User: The target is an acylphosphatase from Rhodospirillales: MTVLERTTYRVRVTGRVQGVCFRDWTKNQACRLQISGWVRNRRDGSVEALISGSPEKIQEMLNVFEVGPSAANVTSIRLKSCGPPLDRGFKQLVTA
The starting binder is an antibody Fv: VH: QVQLQQSGPGLVKPSGTLSLTCAVSGADDEYLFGDSWVRQSPGRGLEWIGGILNGENTAYSPSLKSRVTMSVDQPKNQFSLHLTSVTAADTAVYYCARKTLGSEYWGQGTLVTVSS VL: DIQLTQSPSSLSVSVGDRVTITCRASQAINDFLAWYQQKPGKAPKLLLYAVDLLASGVPSRFSGSGSGTDFTLTISSLQPEDFATYYCQHYNYKSFFGGGTKVEIK

Predicted structure:
Amino acid sequence: MTVLERTTYRVRVTGRVQGVCFRDWTKNQACRLQISGWVRNRRDGSVEALISGSPEKIQEMLNVFEVGPSAANVTSIRLKSCGPPLDRGFKQLVTA
Amino acid sequence: QVQLQQSGPGLVKPSGTLSLTCAVSGADDEYLFGDSWVRQSPGRGLEWIGGILNGENTAYSPSLKSRVTMSVDQPKNQFSLHLTSVTAADTAVYYCARKTLGSEYWGQGTLVTVSS
Amino acid sequence: DIQLTQSPSSLSVSVGDRVTITCRASQAINDFLAWYQQKPGKAPKLLLYAVDLLASGVPSRFSGSGSGTDFTLTISSLQPEDFATYYCQHYNYKSFFGGGTKVEIK
């Protein structure tokens, strides 16, 4: 009913997280949870995401990141608070 | 290694405020973590009181929401529980906990008795 | 609010028995379900999270399964140190615990 505050994090996920459909899986989870932002591979082997949504949906997103897609092995997750994205959608970005 | 040390008074008068603090040592605060308070009254099971995601985002048990607040002192790596307007029904062992990836660390527990 | 109902509330078993404990949610939940072990006078200890993932240092005789409303903790061959009370928990933005299952010596 009311417009809830949005929580936004820059997220870095490490482990066996590239080459396992992690970015596509992330986009699917973000769409299901109405989360805005983006995901990309990093050259150091990690996956980086920006996730913005309601506090409840962000908590759920982080809970699914702890597991990852079935082929992944997530070993750490780091967060940094940041400002929200300009766009409402969720995108896959090029490797950086 | 992560260790949680609880402090605060074990006796609180009715209508007063229960206040407890959990000091965390050995933690890397760059990692995802969730801090929480849980209580267990005599002869009852575990009851989640509330939680704090990454030192920032709080959520509270619906049954306690009107009387509970939590706070973080980031320089001291501490988080605290405040429960107002206590009655005998709030007598319980109170635990703090920190969840990380695949691990969870608990304080030693504090029995808080609400009595005249 | 989500209510978690554990069954049985207690059971008497012998060392070496297979133990099965169930947790039923009042409505379908996602896979954010954990299991805890608690011994008298001690803080709870996390056993499993995400239905079936073992927490660090937990022996493989503990396993979890389930989805939707019905979840199960199994101890494949009970050891003397496994006599304890077990709790399920649904964790998300808010958390809820089950009422507990006491596993005691026959």
How does it sit on the target?

Model: Structures and binding outcomes alike are computed here, not measured in the lab. Numbering is sequential along each chain. HC and LC mark the binder's heavy and light chains, and unmarked residues are the target's.

The Fv spans a helix, P55 to V67, and a strand, T75 to S81. HC CDR-H1 follows the strand, pairing its backbone with I77 and reaching R78, while HC CDR-H2 touches Q59, L62, L79, S81 and Y9. HC CDR-H3 sits around E66 and V74 to S76, and LC CDR-L1 and CDR-L3 cover the helix. This design begins as the current lead.

User: Is the LC F32K mutant a better binder than the current lead?

Model: No, it is predicted to be far poorer. LC F32, in CDR-L1, lies against E60, N63 and V64, whereas the mutant has no reliable placement. Lysine could in principle pair with E60, but it probably cannot replace the ring's broad, flat surface.

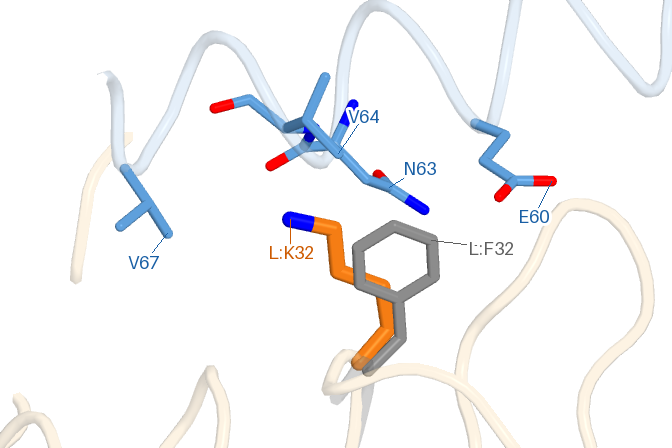
LC F32K is overlaid on the earlier pose near E60, N63, V64 and V67, with the old side chain gray, the new one orange and target residues blue. Dashes in these pictures mark polar contacts in a single prediction; some don't hold up in repeat predictions, and the text doesn't count them.

User: Tell me whether combining HC Y31L, E56R, N57D and K99R affects binding.

Model: It seems to: predicted binding weakens sharply. In the lead, HC Y31 hydrogen-bonds to R78, HC E56 to S81 and HC N57 to Y9, while HC K99 forms a salt bridge with E66. The mutant's position is uncertain, and no single mutation can be blamed.

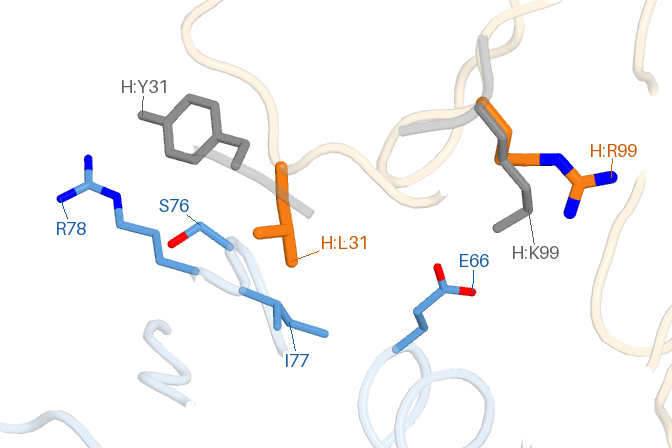
HC Y31L and K99R are overlaid on the earlier pose near E66, S76, I77 and R78.

User: Would an HC Y31R mutant lose grip on the target?

Model: Yes, its modelled grip loosens greatly. HC Y31 rests on S76 and R78 besides making its hydrogen bond, and with arginine no convincing complex emerges. Losing the ring and putting a positive charge beside R78 could both contribute.

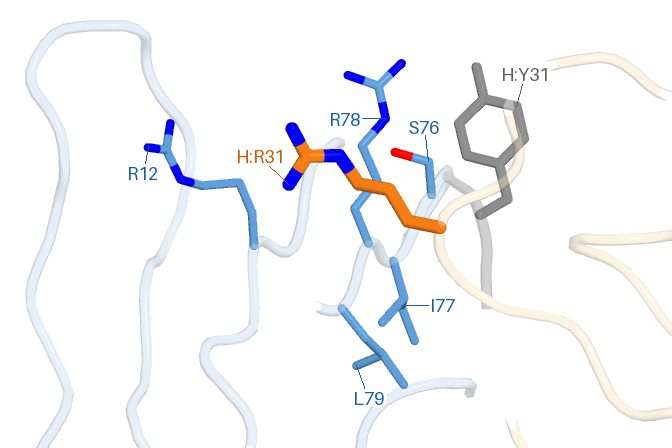
HC Y31R is overlaid on the earlier pose near R12, S76, I77, R78 and L79.

User: How does HC L32Y and N54D with LC Y91I and Y93H stack up against the current lead?

Model: Far behind it in predicted binding. HC L32 normally nestles among L62, I77 and L79, and HC N54 touches L79. LC Y91 meets N63, and LC Y93 covers P55 and E56. The mutant cannot be placed reliably. Extra polarity near the leucines may hurt, but the effects are inseparable.

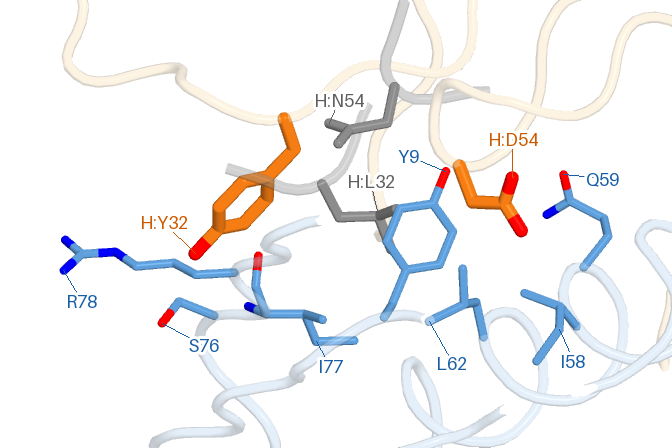
HC L32Y and N54D are overlaid on the earlier pose near Y9, Q59, L62 and I77.

User: Does HC L32V and E56M with LC F32L and Y91L weaken binding?

Model: Yes, severely, by prediction. The mutations shorten the side chain beside I77, remove the group that bonds to S81 and take away the rings around N63. No dependable arrangement results. Reduced surface contact is a plausible cause, though none of these changes is isolated.

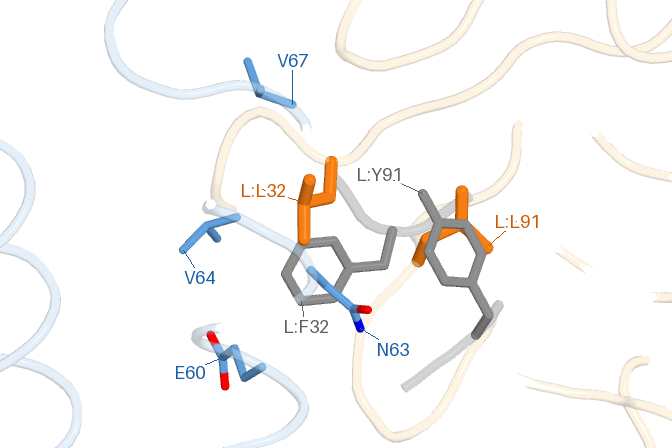
LC F32L and Y91L are shown with E60, N63, V64 and V67.

User: Should HC E30G be avoided?

Model: Yes, computed binding drops steeply. HC E30 forms a salt bridge with R78, which glycine only grazes. Neighboring HC Y31 gains contact with I77 but loses its hydrogen bond to R78. The acid probably both complements the arginine and helps position the loop.

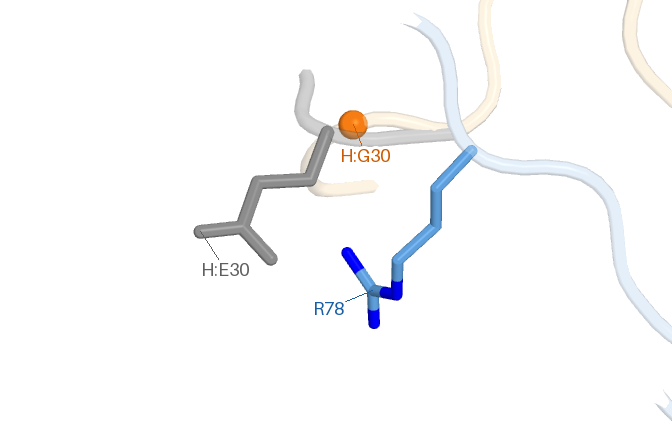
HC E30G is shown with R78.

User: Is HC L101Q a better binder than the current lead?

Model: No, it is expected to be much poorer. HC L101, in CDR-H3, lies against E66, V74, T75 and S76. Glutamine hydrogen-bonds to the E66 backbone and still touches S76, but lets go of V74 and T75. HC Y31 also loses its S76 contact and R78 bond. The new polar bond apparently cannot repay leucine's nonpolar fit.

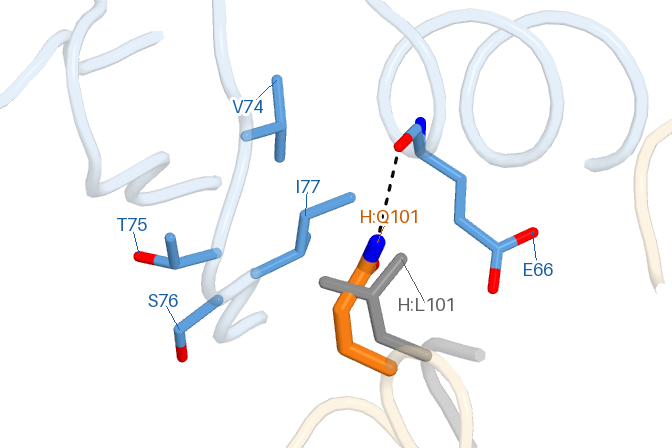
HC L101Q is shown with E66, V74, T75, S76 and I77.

User: Tell me whether LC N92V affects binding.

Model: It seems to: predicted binding weakens. LC N92, in CDR-L3, hydrogen-bonds to N63. Valine's side chain cannot, and it merely brushes Q59, E60 and N63. This polar stretch of helix probably suits an amide better.

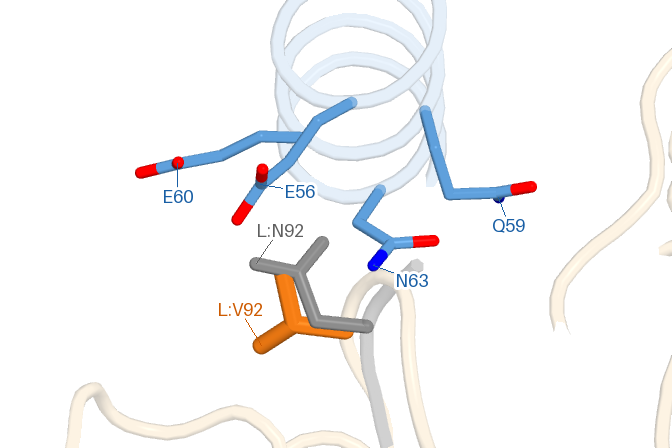
LC N92V is shown with E56, Q59, E60 and N63.

User: Would HC E56R alone lose grip on the target?

Model: No, its modelled grip tightens. Like the glutamate, arginine hydrogen-bonds to S81, but it also lies against Y9 and S81 and bonds to the T8 backbone. Its longer reach probably lets CDR-H2 engage both strands. The earlier combination containing it therefore likely suffers from its other mutations. This mutant becomes the current lead.

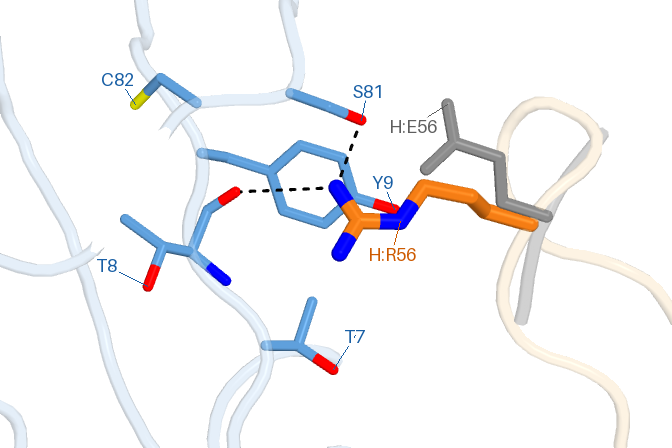
HC E56R is shown with T7, T8, Y9, S81 and C82.

User: How does adding HC Y31L stack up against the current lead?

Model: Far behind it, as predicted binding goes. Tyrosine rests on S76 and R78, while leucine hardly reaches I77 or R78. Since arginine also fares badly here, the aromatic ring seems to matter, beyond simply avoiding a positive charge.

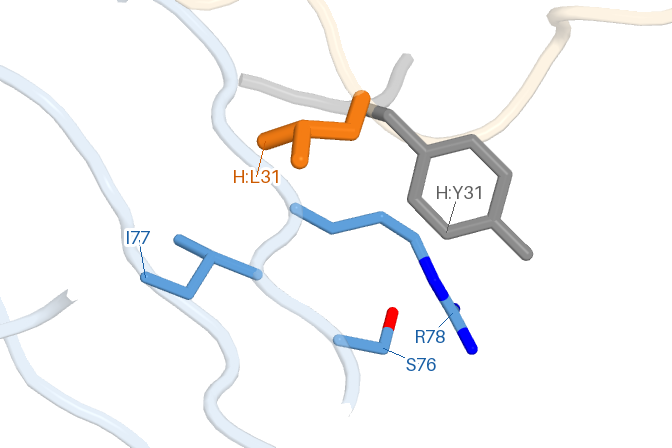
HC Y31L is shown with S76, I77 and R78.

User: Does HC L32F, K99R and T100E with LC L53R weaken binding?

Model: No, it is predicted to strengthen it. HC F32 keeps leucine's contacts with L62, E66, I77 and L79 and the backbone bond to I77, perhaps filling that largely nonpolar groove more fully. LC R53, in CDR-L2, settles against V67, which leucine only skims, and HC N57 gains contact with P55. HC R99 gives up the E66 salt bridge, and HC position 100 makes no lasting contact before or after. Credit cannot be divided from this mutant, so the whole set enters the current lead.

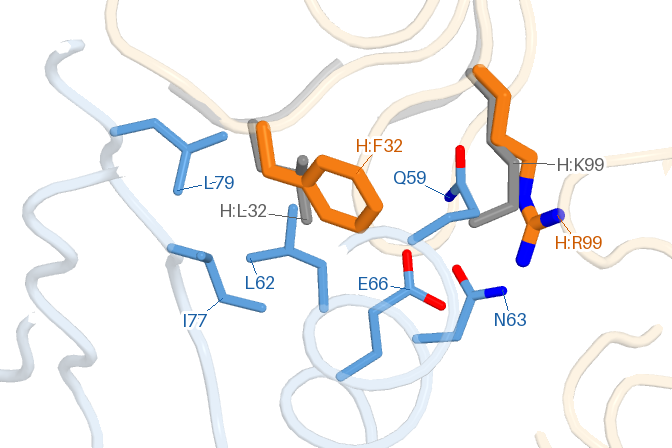
HC L32F and K99R are shown with Q59, L62, N63, E66, I77 and L79.

User: Should HC L53F with LC F32W, R53Y and Y91L be avoided?

Model: Yes, expected binding collapses. All these positions face the helix: HC L53 at Q59, LC F32 at E60, N63 and V64, LC R53 at V67 and LC Y91 at N63. The mutant has no trustworthy placement. Bulkier rings may crowd the helix, but the cause is unresolved.

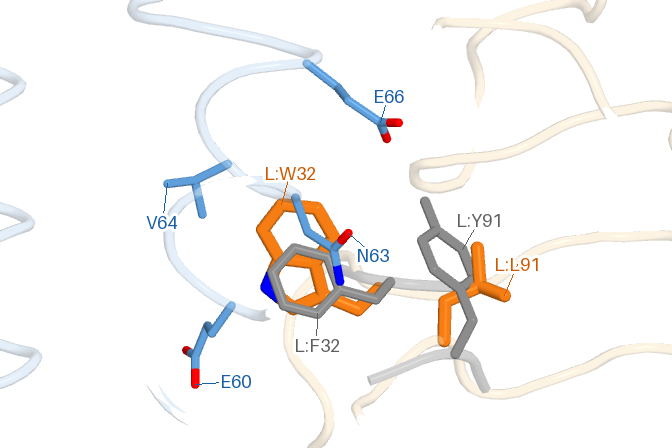
LC F32W and Y91L are overlaid on the earlier pose near E60, N63, V64 and E66.

User: Is HC F33H a better binder than the current lead?

Model: Yes, it is the better binder in the predictions. Neither residue at this CDR-H1 position keeps contact with the target, so contacts do not explain the gain. An effect on loop shape is only a guess. This mutant is now the current lead.

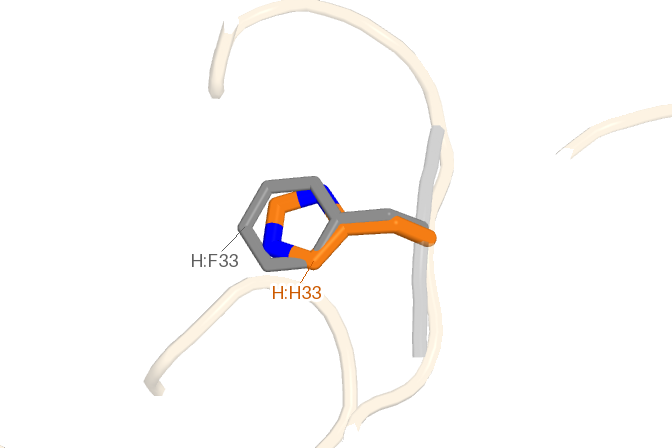
HC F33H is shown, with no target residue close enough to draw.

User: Tell me whether HC E30F, F32L and L101K with LC Y91G affects binding.

Model: It seems to: modelled binding weakens greatly. HC F30 keeps a backbone bond to L79 but loses the R78 salt bridge, while HC L32 retains phenylalanine's contacts. HC K101 bonds to the V74 backbone but leaves E66 and S76, and LC G91 scarcely meets N63. HC Y31 swaps its R78 bond for contact with S76, and HC N57 leaves P55. The lost salt bridge echoes HC E30G, though blame cannot be assigned.

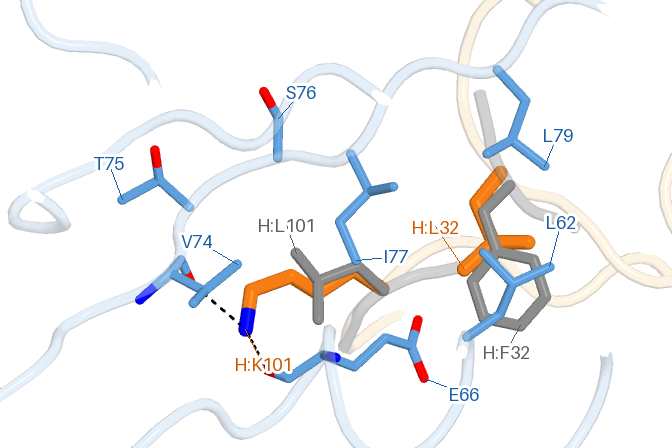
HC F32L and L101K are shown with L62, E66, V74, T75, S76, I77 and L79.

User: Would the LC R53L reversion lose grip on the target?

Model: Yes, its computed grip loosens. Arginine lies against V67, probably helped by its length, whereas leucine falls short. HC L53 also leaves Q59, HC N57 leaves P55 and LC N30 loses its bond to E60. New heavy-chain contacts with S76, S81 and Y9 apparently do not compensate. This supports a contribution from LC R53 itself.

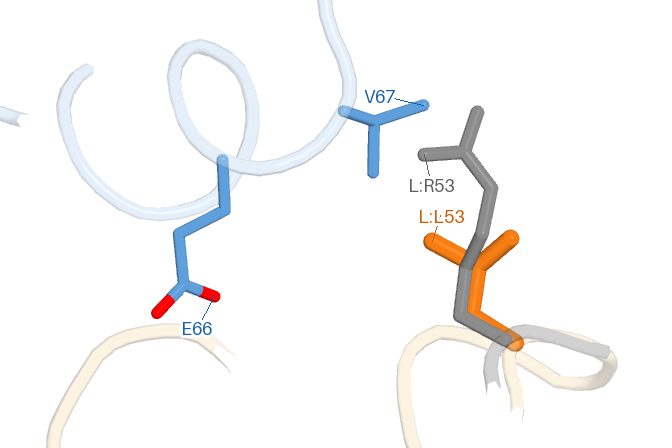
LC R53L is shown with E66 and V67.

User: How does HC Y31I and L101Y with LC Y91F and Y93F stack up against the current lead?

Model: Behind it in predicted binding. HC I31 loses tyrosine's bond and close contact with R78. HC Y101 bonds to the V74 backbone but leaves S76. LC F91 shifts from N63 to Q59, and LC F93 adds Q59 to P55 and E56. Backbone bonds also appear from HC R56 to T8 and LC N92 to E60. The weaker hold on R78 may outweigh these additions, but no mutation is isolated.

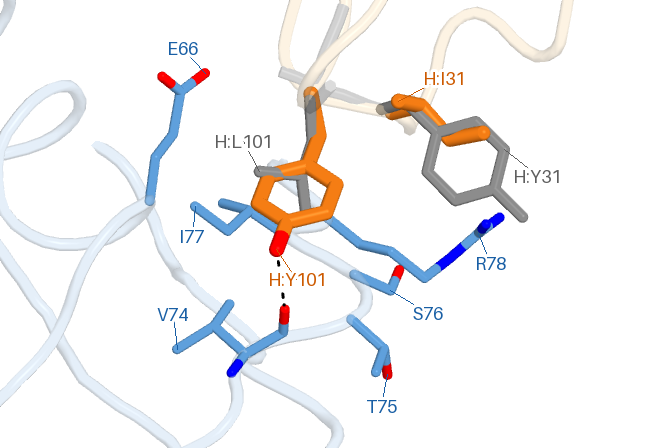
HC L101Y and Y31I are shown with E66, V74, T75, S76, I77 and R78.

User: Which design is best overall?

Model: The one carrying HC L32F, F33H, E56R, K99R and T100E with LC L53R. It is predicted to bind far better than the start, with a confidently modelled interface.

Its sequence is: VH: QVQLQQSGPGLVKPSGTLSLTCAVSGADDEYFHGDSWVRQSPGRGLEWIGGILNGRNTAYSPSLKSRVTMSVDQPKNQFSLHLTSVTAADTAVYYCARRELGSEYWGQGTLVTVSS VL: DIQLTQSPSSLSVSVGDRVTITCRASQAINDFLAWYQQKPGKAPKLLLYAVDRLASGVPSRFSGSGSGTDFTLTISSLQPEDFATYYCQHYNYKSFFGGGTKVEIK

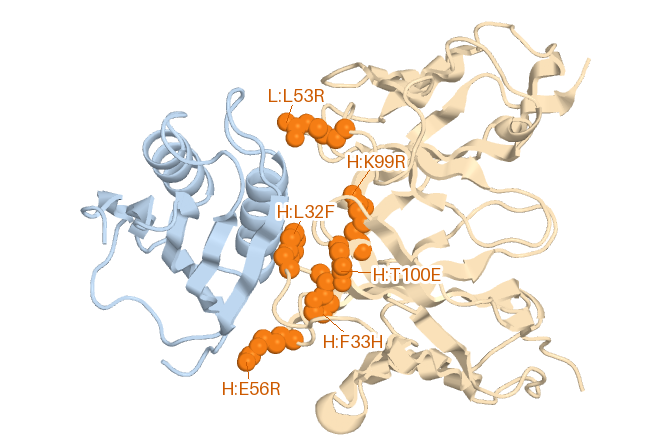
The final complex shows the target in pale blue and the binder in pale orange, with side chains that differ from the start as orange spheres.

User: What does this target want from a binder?

Model: Along the strand, the predictions favor an acid at HC 30 and tyrosine at HC 31, both engaging R78, which HC D28 also pairs with in the final design. They favor a nonpolar residue at HC 32, leucine or phenylalanine, among L62, I77 and L79, with its backbone bonded to I77. Leucine is preferred at HC 101 beside V74, and arginine at HC 56 beside Y9 and S81.

Along the helix, they favor phenylalanine at LC 32 and arginine at LC 53 against V67. Asparagine beats valine at LC 92, although its N63 bond is absent from the final model. Histidine is favored at HC 33 for unclear reasons. The tyrosines at LC 91 and 93 stay, but are never changed alone.

The predictions argue against removing the HC 30 acid, replacing the rings at HC 31 or LC 32 with non-aromatic side chains, or trading HC L101's fit for a backbone hydrogen bond.